Client: A proline, set in a helix among hydrophobic side chains, marks this site on heterogeneous nuclear ribonucleoprotein L-like isoform X2 from Dendronephthya gigantea.

The target: MYSLKKESNPIPNPLHDTPPSRVIHCRAVADGTKETDLIGVLQPFGKITYVALLPKIRQALVEFEDIDSAVALVRFAQGNPIVLLGRQMYVNFSKSQEIKRLLNTKISIPAPRSLKSPNI

The starting nanobody: QVQLVESGGGVVQTGDSLMLSCTVSGHISERSLLGWFRQTPRKQREFVAAIGNSGLLLIYGNSVKGRFTVSRDNAKNMVYLRMNSLKPEDTAVYFCAVQRAPGGPWISASDVDYWGQGTQVTVSS

Here is the predicted structure of the unmutated complex.
């Protein structure tokens, strides 16, 4: 069995020192973005299992089924702008504290389906 | 099976515009990328542009950003490449391609599942 560690592609540089996660934090999400728009722009990177769109703060959380899909997206975004509805959207791995902060705010947010997927 | 047929190539002058078309037949995954590569003699195929199956993800090679536009018409099963401000360096055979999603910062020809036959674009001085 090949070790996935033998395929060490460049990890995010030290200035993006968030460890890899299946959950992506999206910032600067264009006003008027729907969940289907977000899925449409991101699903080429892999299967999406969860979306929490936070329109009042122009952010979103997107969970991929496989961590490799999230890694591919973050690495791609380092050299290629992700544009949605005419505005650049920024993506990075999500931190557990950021997930808690975003979901505990008093803003109107969709209920997450699950950020602790039972098939971990 | 997926089949790809390009059209619209030809001979043009520096500074001209040209639009390439690709007719896509067959089933394509919702996560696929559709797009364009080009090749000059003795060189590997170079990525030009791609568009996600939904039409939302747009990706351009650095040498064509700002000059080329990829688009699609899902109702007609067409993918287009509008090439503006053409230069002699854009002379190549242009291939329509369908590929799985990117695995890194660049789109690689090794990830292409289906190729068209190619159409020649020649930009004269």
């Amino acid at each position: 069995m090949y070790s996935l560690k033998k395929e060490s592609n460049p990890i995010p540089n030290p200035l993006h020192d968030t460890p890899p996660s299946r959950v992506i934090h999206c910032r600067a999400v264009a006003d008027g973005t729907k969940e289907t728009d977000l899925i449409g722009v991101l699903q080429p990177f892999g299967k999406i299992t969860y979306v929490a769109l936070l329109p009042k703060i122009r952010q979103a959380l997107v969970e991929f089924e496989d961590i490799d899909s999230a890694v591919a997206l973050v690495r791609f975004a380092q050299g290629n702008p992700i544009v949605l509805l005419g505005r650049q959207m920024y993506v990075n791995f999500s931190k557990s504290q950021e997930i808690k902060r975003l979901l505990n705010t008093k803003i109107s947010i969709p209920a997450p389906r699950s950020l602790k997927s039972p098939n971990i | 099976q997926v089949q790809l047929v390009e059209s619209g190539g030809g001979v043009v002058q520096t500074g001209d515009s040209l639009m390439l078309s690709c007719t896509v037949s067959g089933h394509i995954s919702e996560r696929s990328l559709l797009g364009w590569f080009r090749q000059t003699p003795r060189k590997q195929r170079e990525f030009v542009a791609a568009i996600g199956n939904s039409g939302l993800l747009l990706i351009y090679g650095n040498s064509v950003k700002g000059r080329f536009t990829v688009s699609r018409d899902n109702a007609k099963n067409m993918v287009y490449l509008r090439m503006n401000s053409l230069k002699p360096e854009d002379t190549a055979v242009y291939f329509c391609a369908v590929q799985r999603a990117p695995g890194g910062p660049w789109i690689s020809a090794s990830d292409v599942d289906y190729w068209g036959q190619g159409t020649q674009v020649t930009v004269s001085s």

With each chain numbered sequentially, how do they meet?

Consultant: Every structure and binding verdict here comes from computation, not measurement. That proline, target Pro44, touches binder Leu33 in CDR1, Leu57 in CDR2 and Ala101 in CDR3. CDR2 also covers target Gly40, Val41, Phe45 and Phe76.

Client: Tell me what the binder change p.Ile28Val does to affinity.

Consultant: It raises predicted affinity, and this candidate becomes the current lead. Neither side chain at this CDR1 position keeps contact with the target. The binder's pose shifts, so trimming a methyl group may help indirectly, by letting the loop settle differently.

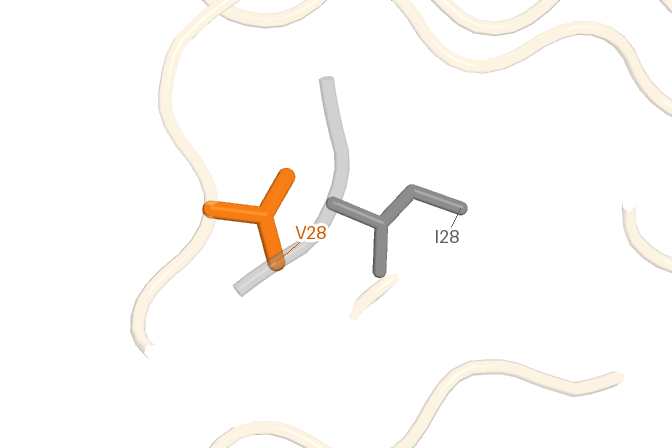
The site of p.Ile28Val, old side chain gray and new orange, with no target residue (blue in close-ups) near enough to draw. Each close-up shows one of several predicted models, with close polar atoms joined by dashes; some don't hold up in repeat predictions, and the text doesn't count them.

Client: Suppose p.Gln99Met goes in. What happens to binding?

Consultant: Predicted binding increases, and the change is kept. This CDR3 position has no stable target contact before or after. Replacing a polar amide with a hydrophobic side chain might support the loop, but that is inference.

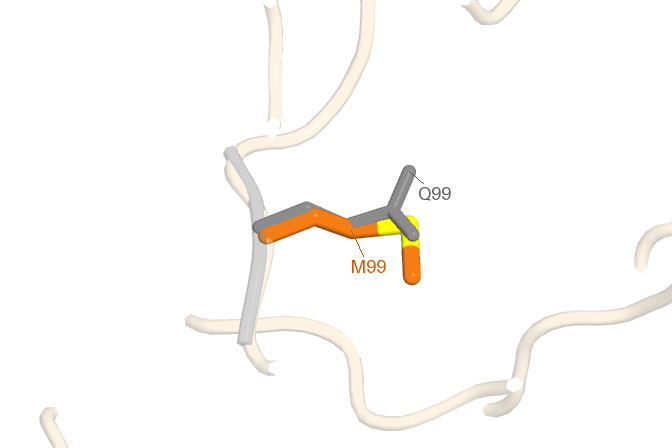
The site of p.Gln99Met, with no target residue close enough to draw.

Client: Should p.Asn53Trp go forward?

Consultant: No; it seems to undermine modelled binding. Neither residue engages the target steadily from this CDR2 position, yet the pose moves. Perhaps the large indole is hard to accommodate beside binder Ser54, which hydrogen-bonds to the backbone of target Gly40.

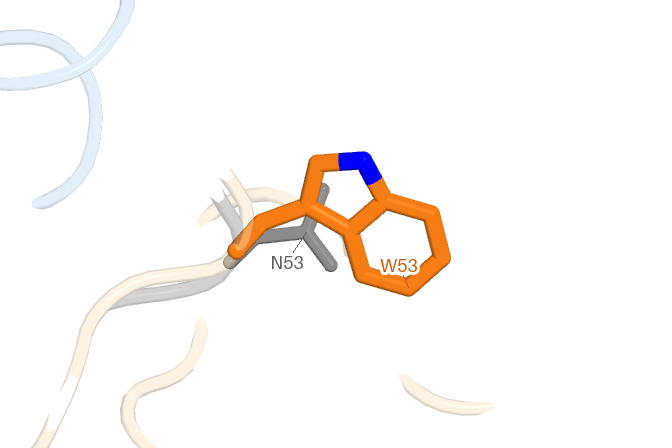
The site of p.Asn53Trp, with no target residue in drawing range.

Client: Does p.Trp106Val weaken the interaction?

Consultant: No, the predicted interaction tightens, so Val106 joins Val28 and Met99 in the current lead. Neither the bulky ring nor the small branched side chain holds on to the target here in CDR3, so contacts leave the gain unexplained.

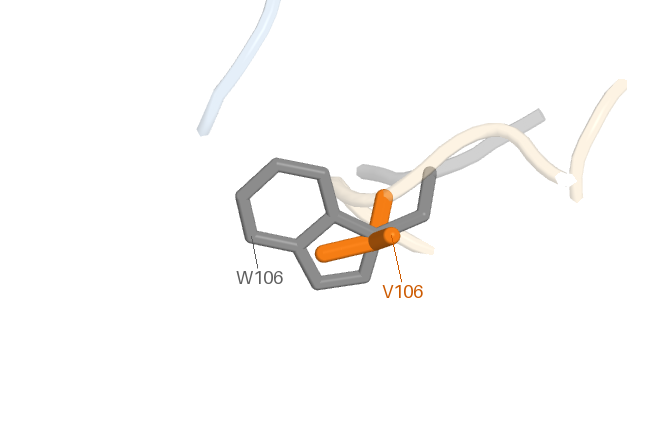
The site of p.Trp106Val, with no target residue near enough to show.

Client: Which binds more tightly, the p.Ala109Glu candidate or the current lead?

Consultant: Neither; they are predicted to be equivalent, and alanine stays. Both residues lack a steady target partner at this CDR3 position, so the added charge presumably has nothing to pair with.

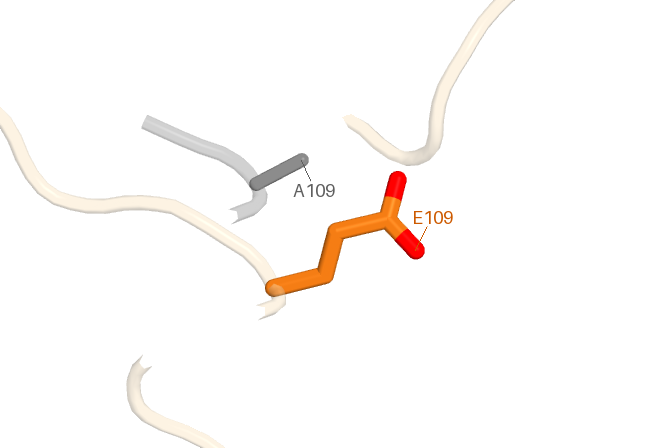
The site of p.Ala109Glu, with no target residue close enough to appear.

Client: What does p.Leu34Tyr do to affinity?

Consultant: It leaves computed affinity about the same and is not kept. Although neighbouring binder Leu33 rests on the target, neither leucine nor tyrosine makes a lasting contact from this CDR1 position.

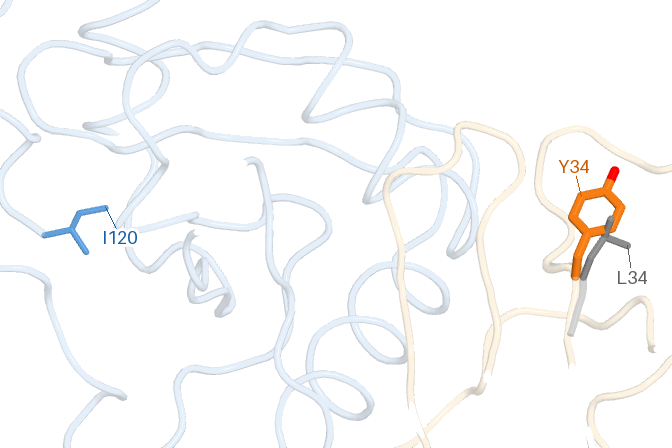
The site of p.Leu34Tyr, with target Ile120.

Client: What happens to binding with p.Pro105Met?

Consultant: Predicted binding decreases, so proline stays. In the current lead, this CDR3 proline lies against target Arg75 and makes a backbone hydrogen bond to target Asn80. Methionine keeps the bond but leans on target Gln78 and Gly79 instead, and the pose shifts. The rigid ring probably holds a loop shape that a flexible side chain cannot.

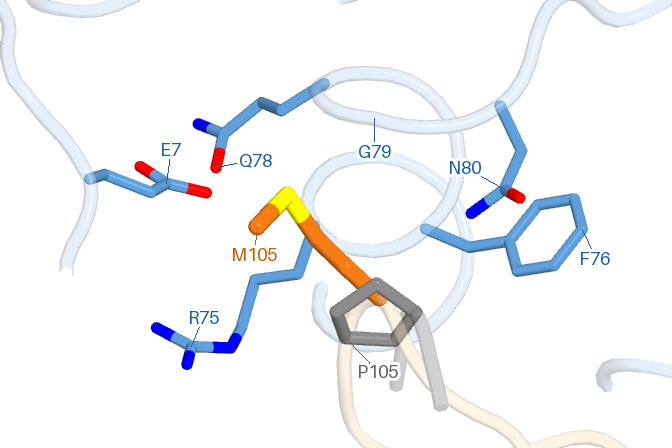
The site of p.Pro105Met, with target residues including Arg75, Gln78, Gly79 and Asn80.

Client: Is p.Gly104Trp one to include?

Consultant: No; it seems to undermine predicted binding severely. This CDR3 glycine grazes target Ala72, Arg75, Phe76 and Asn80, whereas tryptophan brushes only Arg75 and Phe76. The binder repositions, and its Leu56 loses target Leu84. The loop may need glycine's small size or unusual backbone angles to sit so close.

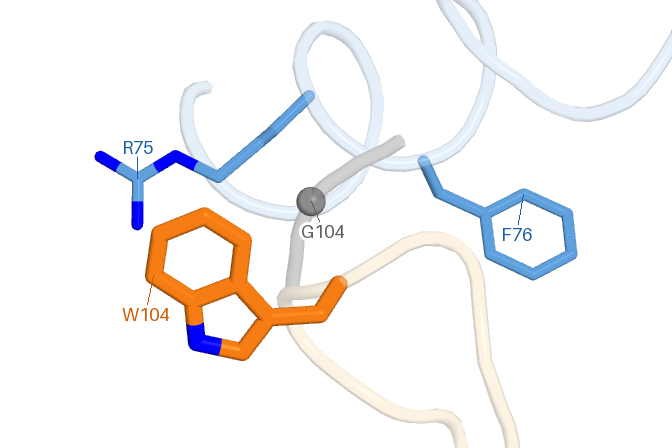
The site of p.Gly104Trp, with target Arg75 and Phe76.

Client: Does p.Asp113Tyr loosen the interaction?

Consultant: No, the modelled interaction is essentially unaffected, and the current lead stands. Neither residue at this CDR3 position contacts the target consistently. Elsewhere, binder Arg31 comes away from target Gln43 at no evident cost.

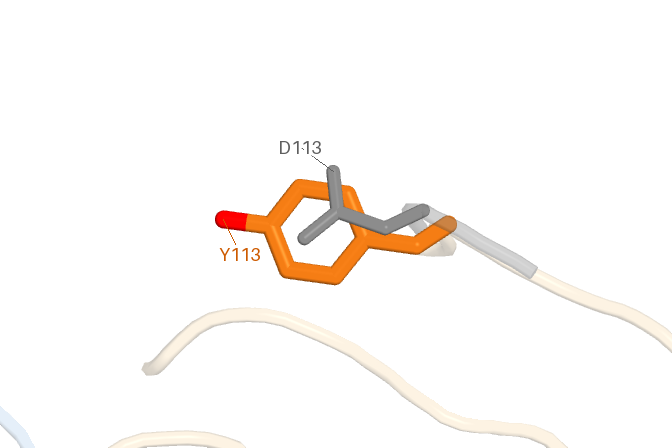
The site of p.Asp113Tyr, with no target residue near enough to draw.

Client: Compare p.Asn53His with the current lead. Which holds tighter?

Consultant: Neither; the predictions look alike, so asparagine remains. Histidine likewise finds no steady partner from CDR2, and binder Arg31 again loses target Gln43. Its ring may simply be easier to house than tryptophan's.

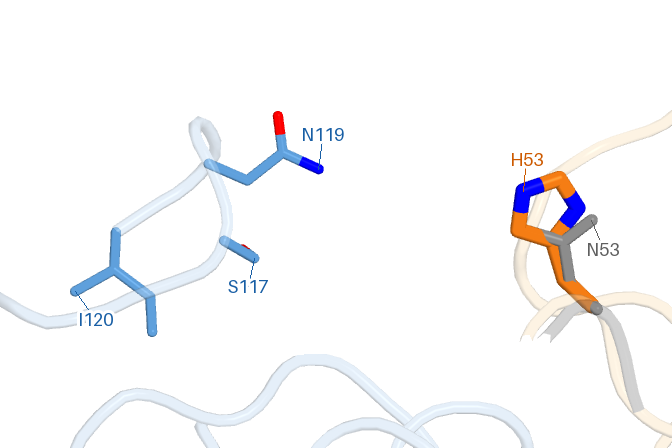
The site of p.Asn53His, with target Ser117, Asn119 and Ile120.

Client: Tell me how p.Pro102Thr affects affinity.

Consultant: It lowers predicted affinity sharply and is dropped. This CDR3 proline, which starts out against target Phe45, sits on target Phe76 in the current lead. Threonine merely skims target Ala72, and the pose changes. Proline fits well against aromatic rings and restrains the backbone, so both packing and loop shape probably suffer.

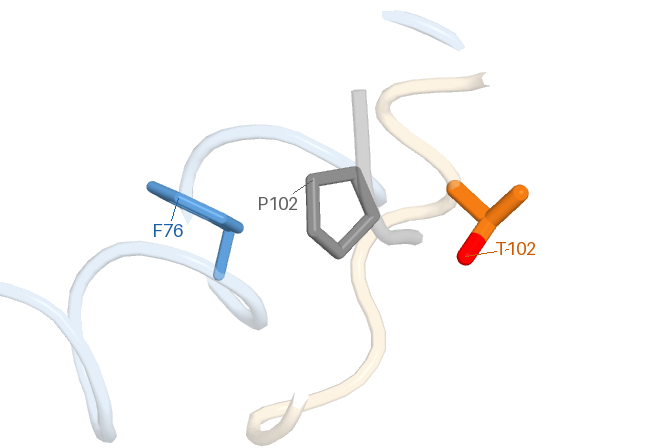
The site of p.Pro102Thr, with target Phe76.

Client: If p.Ile59Val is introduced, what happens?

Consultant: Computed binding stays put, and isoleucine is retained. Both residues reach from CDR2 to target Phe76. Valine also touches target Asn80, while binder Arg31 loses target Gln43. Either branched hydrophobic side chain apparently serves the aromatic ring.

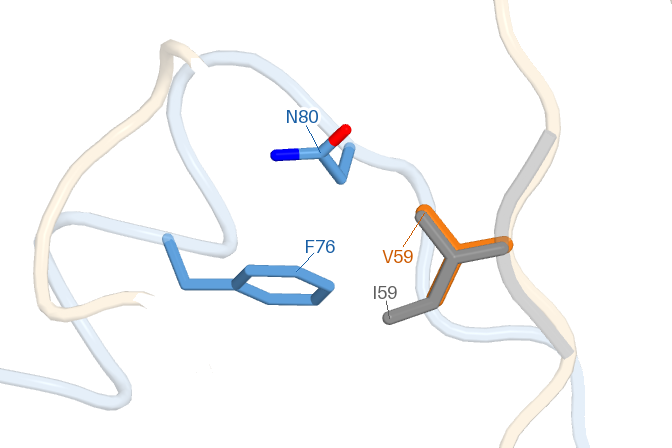
The site of p.Ile59Val, with target Phe76 and Asn80.

Client: Should p.Glu30Ser go forward?

Consultant: It is optional, as predicted binding seems unaffected, and it is not carried on. This CDR1 glutamate hydrogen-bonds to target Gln43, which serine hardly reaches. Binder Leu56 also loses target Leu84, so neither contact appears essential.

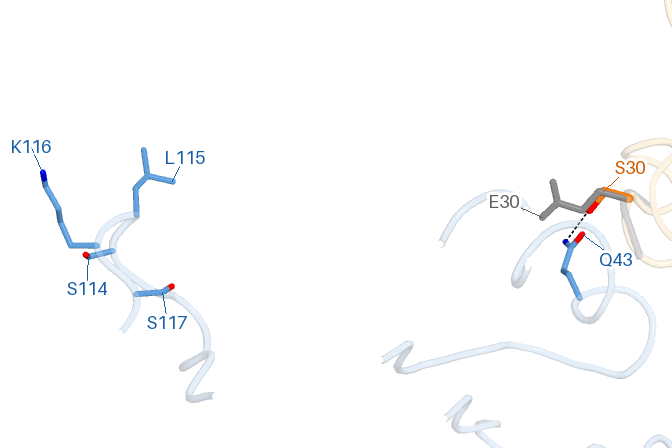
The site of p.Glu30Ser, with target Gln43 and Ser114 through Ser117.

Client: Does p.Arg31Glu weaken the interaction?

Consultant: Yes, it weakens the predicted interaction, so arginine stays. Arginine lies along target Gln43 and Gly46 from CDR1, while glutamate keeps only Gly46. Other candidates lose that Gln43 contact harmlessly, so the reversed charge may matter more, though no salt bridge is seen to confirm it.

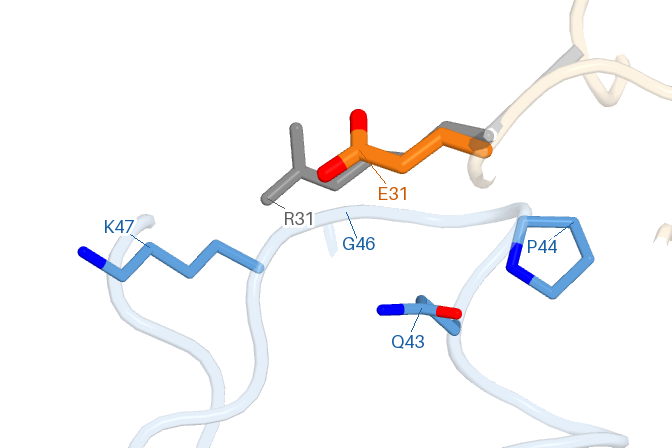
The site of p.Arg31Glu, with target Gln43, Pro44, Gly46 and Lys47.

Client: Which binds more tightly, p.Gly103Glu or the current lead?

Consultant: Neither; they look equivalent as modelled, and glycine remains. It lightly touches target Ala72 and Arg75, whereas glutamate settles against Ala72 and makes a backbone hydrogen bond to Arg75. This CDR3 position seems to have room for a side chain, but the firmer contacts bring no net gain.

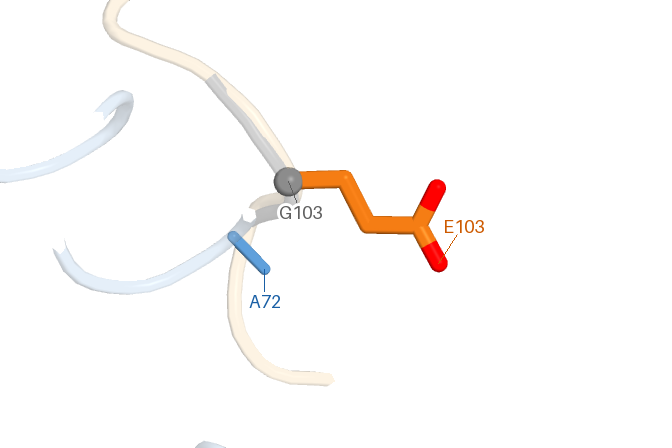
The site of p.Gly103Glu, with target Ala72.

Client: What does p.Asn53Tyr do to affinity?

Consultant: It leaves expected affinity about unchanged and is not adopted. Like asparagine, tyrosine forms no persistent target contact. With histidine also tolerated here in CDR2, tryptophan's penalty plausibly reflects its fused rings more than aromatic character.

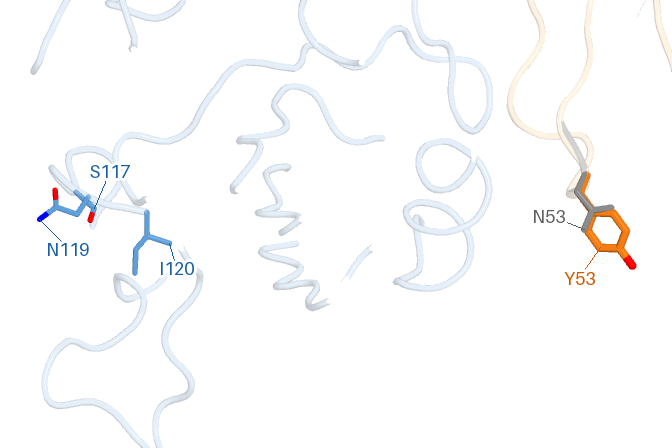
The site of p.Asn53Tyr, with target Ser117, Asn119 and Ile120.

Client: Which design comes out best overall?

Consultant: The one carrying p.Ile28Val/p.Gln99Met/p.Trp106Val. It is predicted to bind far better than the starting nanobody, with a confidently modelled interface.

Its sequence: QVQLVESGGGVVQTGDSLMLSCTVSGHVSERSLLGWFRQTPRKQREFVAAIGNSGLLLIYGNSVKGRFTVSRDNAKNMVYLRMNSLKPEDTAVYFCAVMRAPGGPVISASDVDYWGQGTQVTVSS

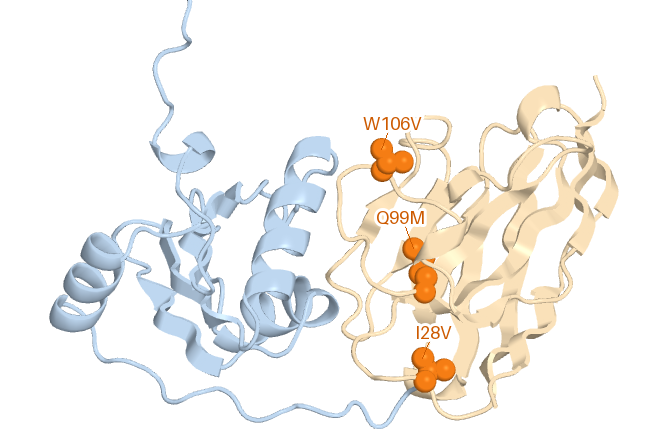
The whole final complex, target pale blue and binder pale orange, with the side chains of p.Ile28Val/p.Gln99Met/p.Trp106Val as orange spheres.

Client: So what does this target want from a binder?

Consultant: The predictions favor hydrophobic cover for its helices. Binder Leu33, Leu56, Leu57 and Ala101 together cover target Val41, Pro44 and Phe45, and binder Ser54 hydrogen-bonds to the backbone of target Gly40, though no candidate tests those positions. Target Phe76 takes isoleucine or valine at binder position 59.

On the binder, the clearest preferences are Pro102 against target Phe76, a tiny Gly104, Pro105 against target Arg75, and Arg31 beside target Gln43 and Gly46. The predictions argue most strongly against threonine at 102 and tryptophan at 104, and also against methionine at 105, glutamate at 31 and tryptophan at 53. They favor keeping that contact surface and pairing it with Val28, Met99 and Val106, hydrophobic residues that seem to help without steadily touching the target.